Student: What surface does this nanobody cover on its target, a DUF7508 domain-containing protein from Actinomycetota?

Target sequence: MGIRLDKPWERLDSDSVSSLQAQLGVYQVADGDGNVLSVGYAGARHPFGIRSALEHEIRLHGKKATLFRYEFTSNYRSRWDELLMLHLHDHGQLPDHQRDEEGRVGRLSPN

Starting nanobody: DVQLVESGGGLVQPGGSLRLSCAASESISNIILMAWYRQGPGEQRELVAVIMSGGNTDYADSVKGRFTISRDNAKNMVYLLMSNLRPEDTAVYYCNRGIRSPWGQGTQVTVSS

Here is the predicted structure of the unmutated complex.
Amino acid sequence: MGIRLDKPWERLDSDSVSSLQAQLGVYQVADGDGNVLSVGYAGARHPFGIRSALEHEIRLHGKKATLFRYEFTSNYRSRWDELLMLHLHDHGQLPDHQRDEEGRVGRLSPN
Amino acid sequence: DVQLVESGGGLVQPGGSLRLSCAASESISNIILMAWYRQGPGEQRELVAVIMSGGNTDYADSVKGRFTISRDNAKNMVYLLMSNLRPEDTAVYYCNRGIRSPWGQGTQVTVSS
């Protein structure tokens, strides 16, 4: 399927993050086995776009966060919702710290 | 629960076309993911096509280029246009919201020479 963020993983480290363009978008962070730890976005409140968001992810997950991949987009909120829903579809649950989003993106009841 | 009713299946010759319909009992405008799945004889149910609320679509490799998923939010409908059908497309086709949603009865598609 071509709507997932299925680009090759890149190593999540200070050099890789610092070389990113300071743009808005969405991303995934994973452990060394490719298990996704976060599905996130960088919006208007992120001073350096995805770079700022990834720096936070490194602080949040520590040594577990070894891989990342991303997509630049100005439609980051709707794209983030899509990636969350695709993850929920594929795995049955969102990453542990994001389980709060399941009700919103999974919409199990009428409006 | 949103009720989803599949229709439009039938018997068709190889190379033929069908359009499947999925009627929703309520608004689908806020449903992020709508999809078609199929289950062939003795097989597990597999994902065929996905359409996101923003209009982006994706397909299983086996149907890419032959099937088109679309949605009409105003009519609360999701469609699967199937072209150049092959015997291996024979299956019961289901429409679903992707997770924690009951499966409908499906609609049978039979491609027979």
């Amino acid at each position: 399927m071509g709507i997932r963020l299925d680009k090759p993983w890149e190593r999540l480290d200070s050099d890789s993050v610092s070389s990113l363009q300071a743009q808005l978008g969405v991303y995934q962070v994973a452990d060394g086995d490719g298990n996704v730890l976060s599905v996130g976005y960088a919006g208007a409140r992120h001073p350096f776009g995805i770079r700022s968001a990834l720096e936070h992810e490194i602080r949040l997950h520590g040594k577990k966060a070894t891989l990342f991949r991303y997509e630049f987009t100005s439609n980051y909120r709707s794209r983030w919702d899509e990636l969350l829903m695709l993850h929920l579809h594929d795995h049955g649950q969102l990453p542990d710290h994001q389980r709060d989003e399941e009700g919103r993106v999974g919409r199990l009841s009428p409006n | 629960d949103v009720q989803l009713v599949e229709s439009g299946g039938g018997l068709v010759q190889p190379g033929g076309s069908l359009r499947l319909s999925c009627a929703a009992s309520e608004s689908i405008s806020n449903i992020i993911l709508m999809a078609w799945y199929r289950q062939g004889p003795g097989e597990q149910r597999e994902l065929v096509a996905v359409i996101m609320s923003g209009g982006n679509t994706d397909y299983a490799d086996s149907v890419k280029g032959r099937f088109t998923i679309s949605r009409d939010n105003a009519k609360n409908m999701v469609y699967l246009l199937m072209s150049n059908l092959r015997p291996e497309d024979t299956a019961v086709y289901y429409c679903n919201r992707g997770i924690r949603s009951p499966w409908g009865q499906g609609t049978q598609v039979t491609v027979s020479s």

Tutor: It covers a helical face bearing Glu82, Met85, Leu86 and His89, with Ile3 near the target's N-terminus and the stretch from Glu102 to Leu108 near its C-terminus. Numbering runs sequentially along each chain, without an antibody scheme. Every structure and verdict here comes from computed predictions, and none from measured affinity.

Student: What does Ile31Thr do in the binder's CDR1?

Tutor: The predicted effect is strongly negative. Ile31 has no consistent target contact, yet with threonine the complex cannot be modelled reliably. The contacts don't explain the loss.

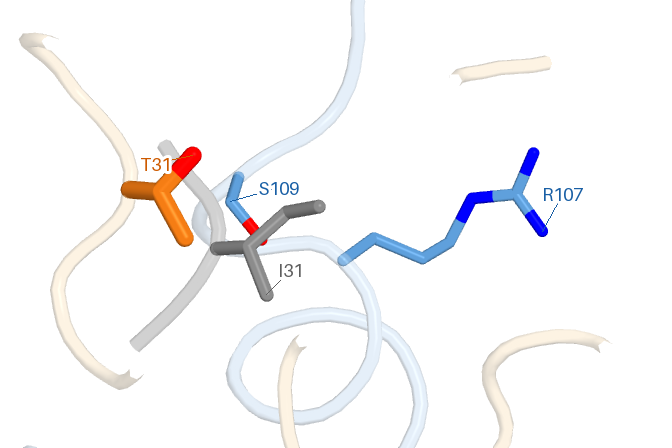
Ile31Thr near target Arg107 and Ser109, with the old side chain gray, the new one orange and target residues blue. Each close-up shows one of several predicted models, with close polar atoms joined by dashes; some don't hold up in repeat predictions, and the text doesn't count them.

Student: And Glu26Ser, in the same loop?

Tutor: This variant is inferior by the score. Glu26 only grazes the target's Pro110, and with serine the binder's placement becomes uncertain. So faint a contact offers little explanation.

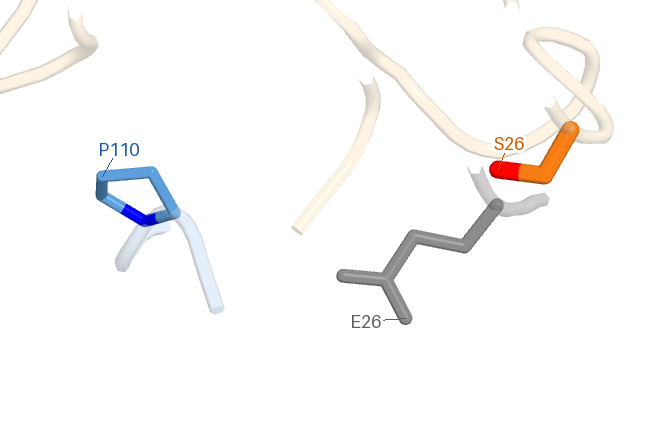
Glu26Ser beside target Pro110.

Student: What about Thr57Leu in CDR2?

Tutor: The score is essentially unchanged. Either side chain just brushes the target's Ile3, so leucine's extra hydrocarbon finds little to bury. The binder's Asn56 gains a hydrogen bond to target Glu82, but the swap is not kept.

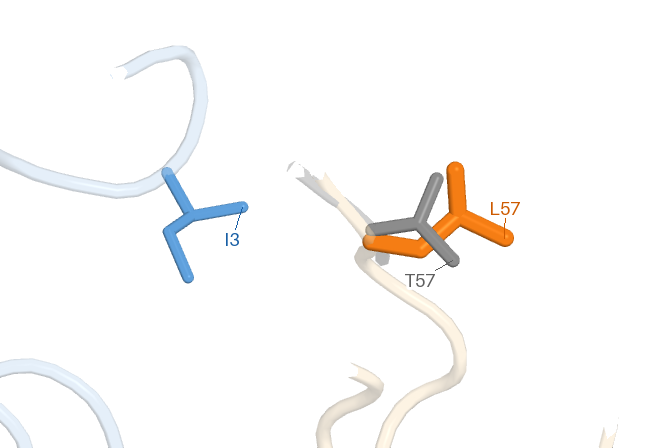
Thr57Leu beside target Ile3.

Student: How does Ile32Arg fare in CDR1?

Tutor: It is predicted to bind more weakly. Ile32 rests against the target's Met85 and Val105, while the arginine variant has no dependable placement. A long, charged side chain probably suits that nonpolar patch poorly.

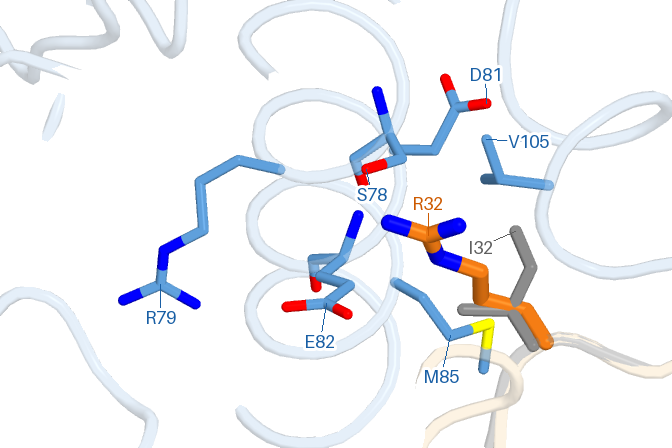
Ile32Arg overlaid on the parent's pose, with target Asp81, Glu82, Met85 and Val105.

Student: Suppose Ile31Thr comes together with Arg97Asn and Ile99Phe in CDR3?

Tutor: The predicted effect is positive, and this becomes the parent sequence. Thr31 now lies against the target's Leu108 and hydrogen-bonds to its backbone. Arg97 bonds to the backbone of target Gly106 and Arg107; the shorter Asn97 keeps the Gly106 bond and the contact with Leu108. Ile99 nestles against target Met85, Leu88 and Gly92, whereas Phe99 only skims His89. The binder also gains contacts from Met34 to Leu108 and from Arg100 to Gly106.

Student: Which swap deserves the credit?

Tutor: None can be singled out. Ile31Thr alone scores far lower, so its effect appears to depend on one or both CDR3 swaps.

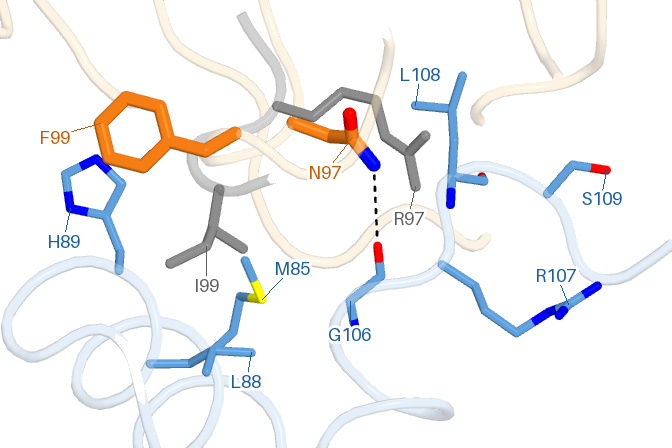
Arg97Asn and Ile99Phe among target Met85, Leu88, His89, Gly106 and Leu108.

Student: What happens with Ser53Arg in CDR2?

Tutor: The variant is predicted to bind more tightly and takes over as the parent sequence. Ser53 hardly reaches the target's Glu82, but arginine extends to a salt bridge with Asp81. Its length and positive charge likely suit this acidic end of the helix.

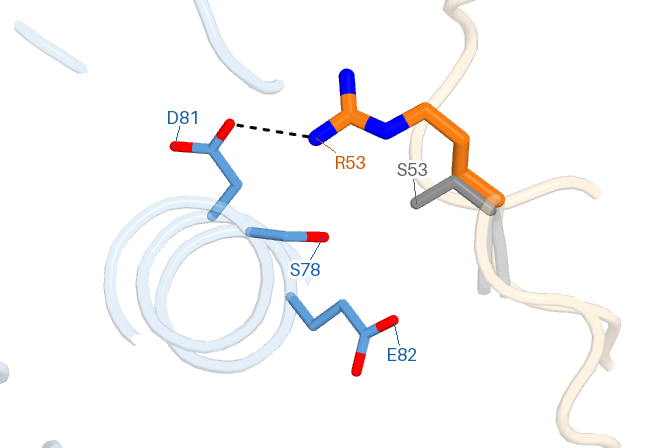
Ser53Arg with target Ser78, Asp81 and Glu82.

Student: And Leu33His in CDR1?

Tutor: By the score, it is far inferior. Leu33 sits against the target's Met85 and His89, and histidine leaves the docking unresolved. A polar, rigid ring may be a poor substitute for leucine on this largely hydrophobic face.

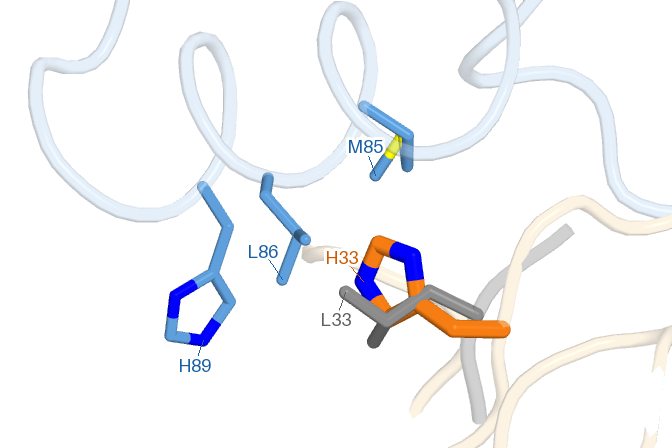
Leu33His overlaid on the parent's pose, with target Met85, Leu86 and His89.

Student: What about combining Ser27Phe, Ile32Ser and Asn97Ser?

Tutor: Predicted binding is much weaker. In the parent sequence, Ser27 grazes target Leu108 and Ser109, Ile32 contacts Asp81, Glu82, Met85 and Val105, and Asn97 bonds to the Gly106 backbone while touching Leu108. The variant has no trustworthy model. Shortening two contacting side chains could cost packing and a hydrogen bond, but no one swap can be blamed.

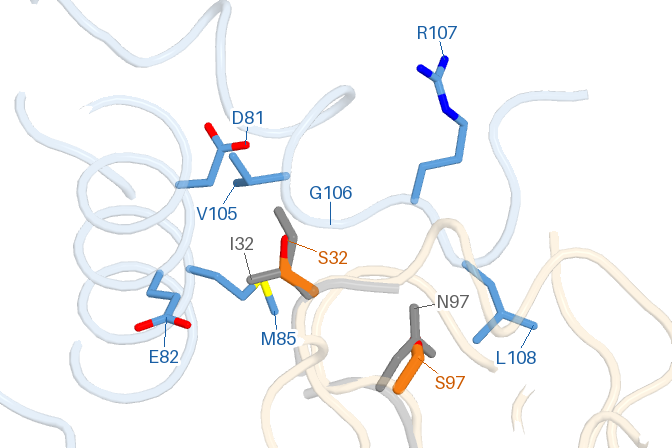
Ile32Ser and Asn97Ser overlaid on the parent's pose, with target Met85, Val105, Gly106 and Leu108.

Student: How does Met52Arg do in CDR2?

Tutor: It has a large negative predicted effect. Met52 fits against the target's Ile3, Glu82 and Leu86, and with arginine no convincing complex emerges. Although Glu82 offers an opposite charge, the two hydrophobic neighbors probably favor an uncharged chain.

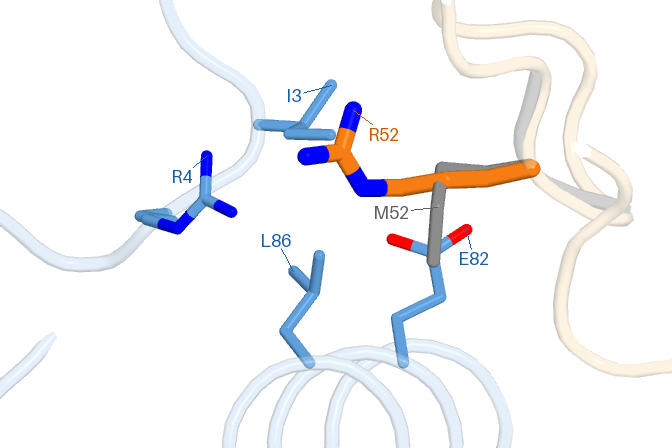
Met52Arg overlaid on the parent's pose, with target Ile3, Arg4, Glu82 and Leu86.

Student: What does Ser101Pro do in CDR3?

Tutor: That variant is predicted to bind far more weakly. Ser101 makes only glancing contact with the target's Leu108, yet proline leaves the binding geometry uncertain. Proline restricts the backbone and removes both its amide hydrogen and serine's hydroxyl, which may disturb the loop.

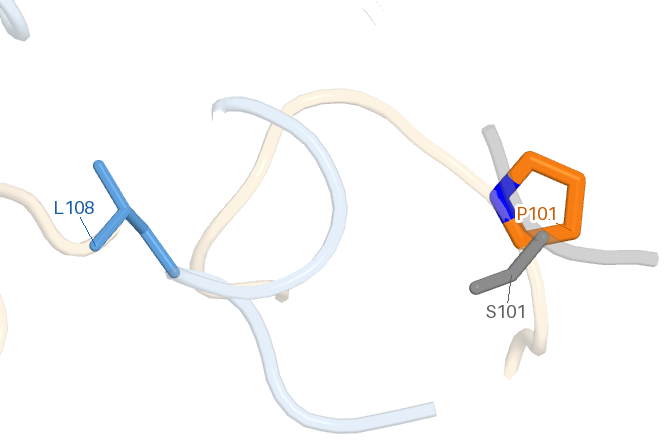
Ser101Pro beside target Leu108.

Student: And Ser101Thr?

Tutor: This one is superior by the score and is the new parent sequence. Threonine keeps the hydroxyl and adds a methyl group, which plausibly turns the glancing contact with target Leu108 into real packing. The binder's Leu4 also meets Leu108 as its Ile28 loses that contact. Its Phe99 leaves His89 for target Leu88 and Glu102, and its Arg100 loses Leu88, so the gain may be shared across this rearrangement.

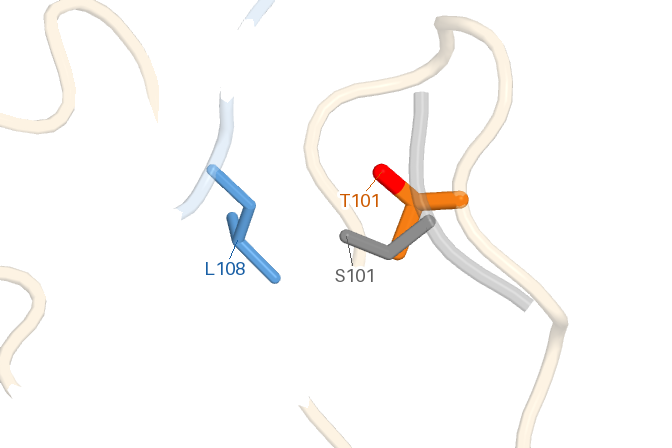
Ser101Thr beside target Leu108.

Student: What follows from Thr31Asp in CDR1?

Tutor: The predicted effect is sharply negative. Thr31 both touches the target's Leu108 and bonds to its backbone, while the aspartate variant cannot be placed with confidence. A carboxylate is costly to bury beside leucine and cannot normally donate a hydrogen bond, either of which could matter.

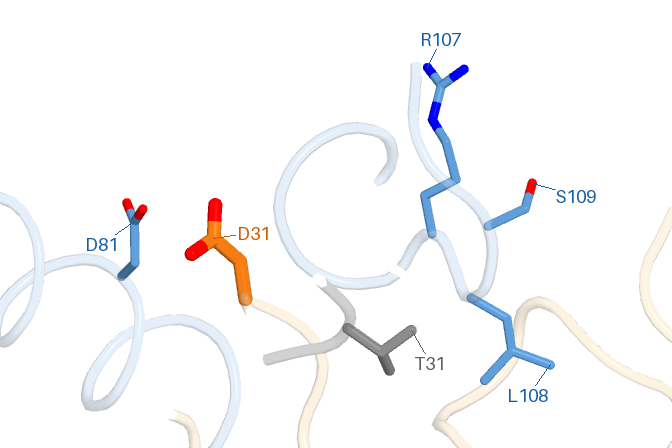
Thr31Asp overlaid on the parent's pose, with target Asp81, Arg107, Leu108 and Ser109.

Student: How about Glu26Thr?

Tutor: Predicted binding stays about level, so the parent sequence stands. Glu26 now brushes the target's Ser109, and threonine settles more closely against it to no net benefit. The charge seems dispensable here, though the contacts don't show why serine fares worse in the earlier background.

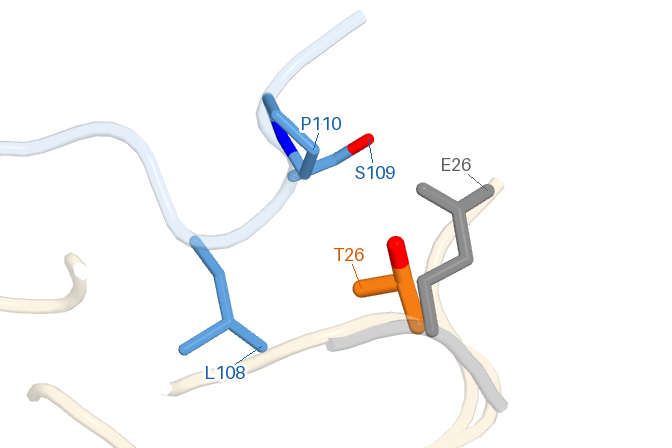
Glu26Thr with target Leu108, Ser109 and Pro110.

Student: And Leu33Phe?

Tutor: It is greatly inferior by the score. Leu33 now lies against target Met85, Leu86 and His89, and phenylalanine gives no reliable arrangement. Since histidine also does badly, hydrophobicity alone seems insufficient, and the site probably prefers leucine's branched shape to a flat ring.

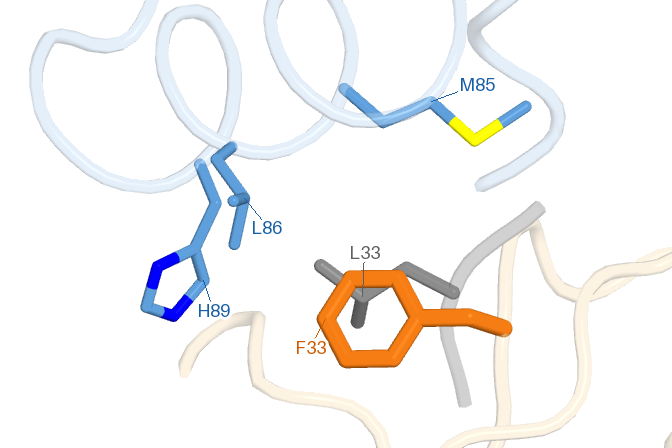
Leu33Phe overlaid on the parent's pose, with target Met85, Leu86 and His89.

Student: What does Asp58Gly do near the end of CDR2?

Tutor: Weaker binding is predicted. Asp58 touches the target's Ile3 and forms a salt bridge with Arg4. Glycine has no side chain for either role, and the binder adopts a different pose, where Gly58 only skims target Met1 and Met85. The aspartate may therefore help fix the orientation.

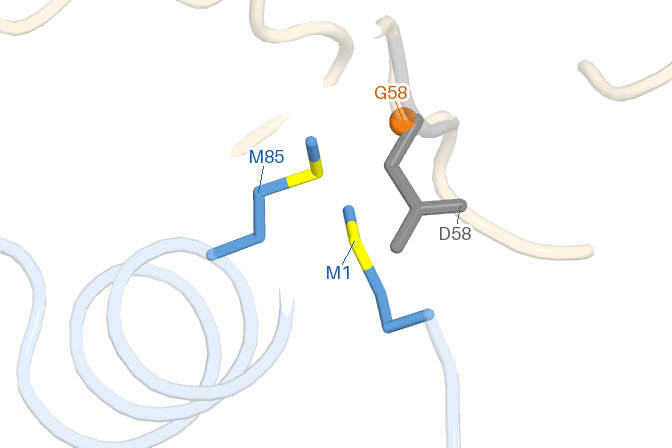
Asp58Gly with the old binder overlaid on the new pose, near target Met1 and Met85.

Student: What about Ser27Asp in CDR1?

Tutor: The predicted effect is neutral, and the swap is not carried forward. Ser27 lightly touches target Leu108 and Ser109, and aspartate adds only a similarly faint contact with Pro110. This position probably lies at the rim, where a charge can stay in water.

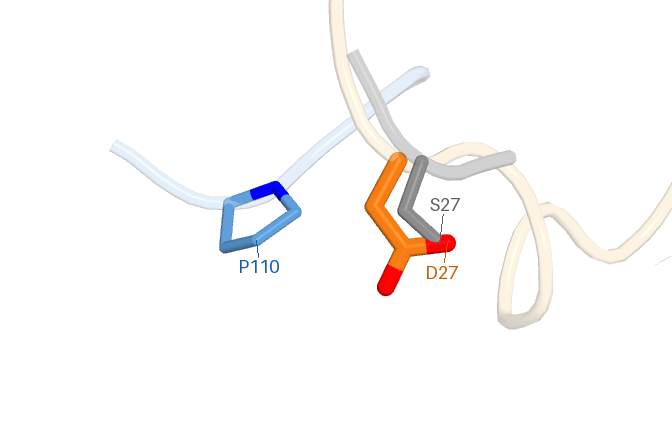
Ser27Asp beside target Pro110.

Student: Which design comes out best overall?

Tutor: The one carrying Ile31Thr, Ser53Arg, Arg97Asn, Ile99Phe and Ser101Thr. It is far superior to the start by the score, and its interface is predicted with confidence.

Final nanobody: DVQLVESGGGLVQPGGSLRLSCAASESISNTILMAWYRQGPGEQRELVAVIMRGGNTDYADSVKGRFTISRDNAKNMVYLLMSNLRPEDTAVYYCNNGFRTPWGQGTQVTVSS

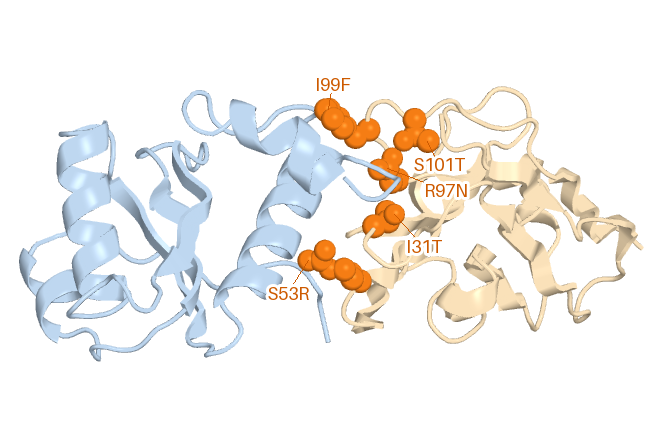
The whole final complex, with the target pale blue, the binder pale orange and side chains that differ from the start as orange spheres.

Student: So what does this target want from a binder?

Tutor: The predictions favor aliphatic and methionine side chains over its helical face: binder Ile32 and Leu33 against Met85, and Met52 against Ile3 and Leu86. Binder Tyr37 adds a hydrogen bond to His89, and Phe99 covers Leu88, though neither is varied alone.

Around the target's Leu108, they favor compact, uncharged polar residues. Binder Thr31 and Asn97 combine packing with hydrogen bonds to the target's backbone, and Thr101 packs alongside framework Val2 and Leu4. Thr31 is favored only in company with the CDR3 swaps.

Charges are favored where they have partners: binder Arg53 with target Asp81, and Asp58 with Arg4. Binder Arg100 also pairs with Glu102, although it sits near the like charge of the target's Arg99.

On the binder, the predictions argue against arginine at 32 or 52, rings at 33, aspartate at 31, proline at 101 and glycine at 58. The swaps tried singly at the peripheral positions 26, 27 and 57 bring no predicted gain.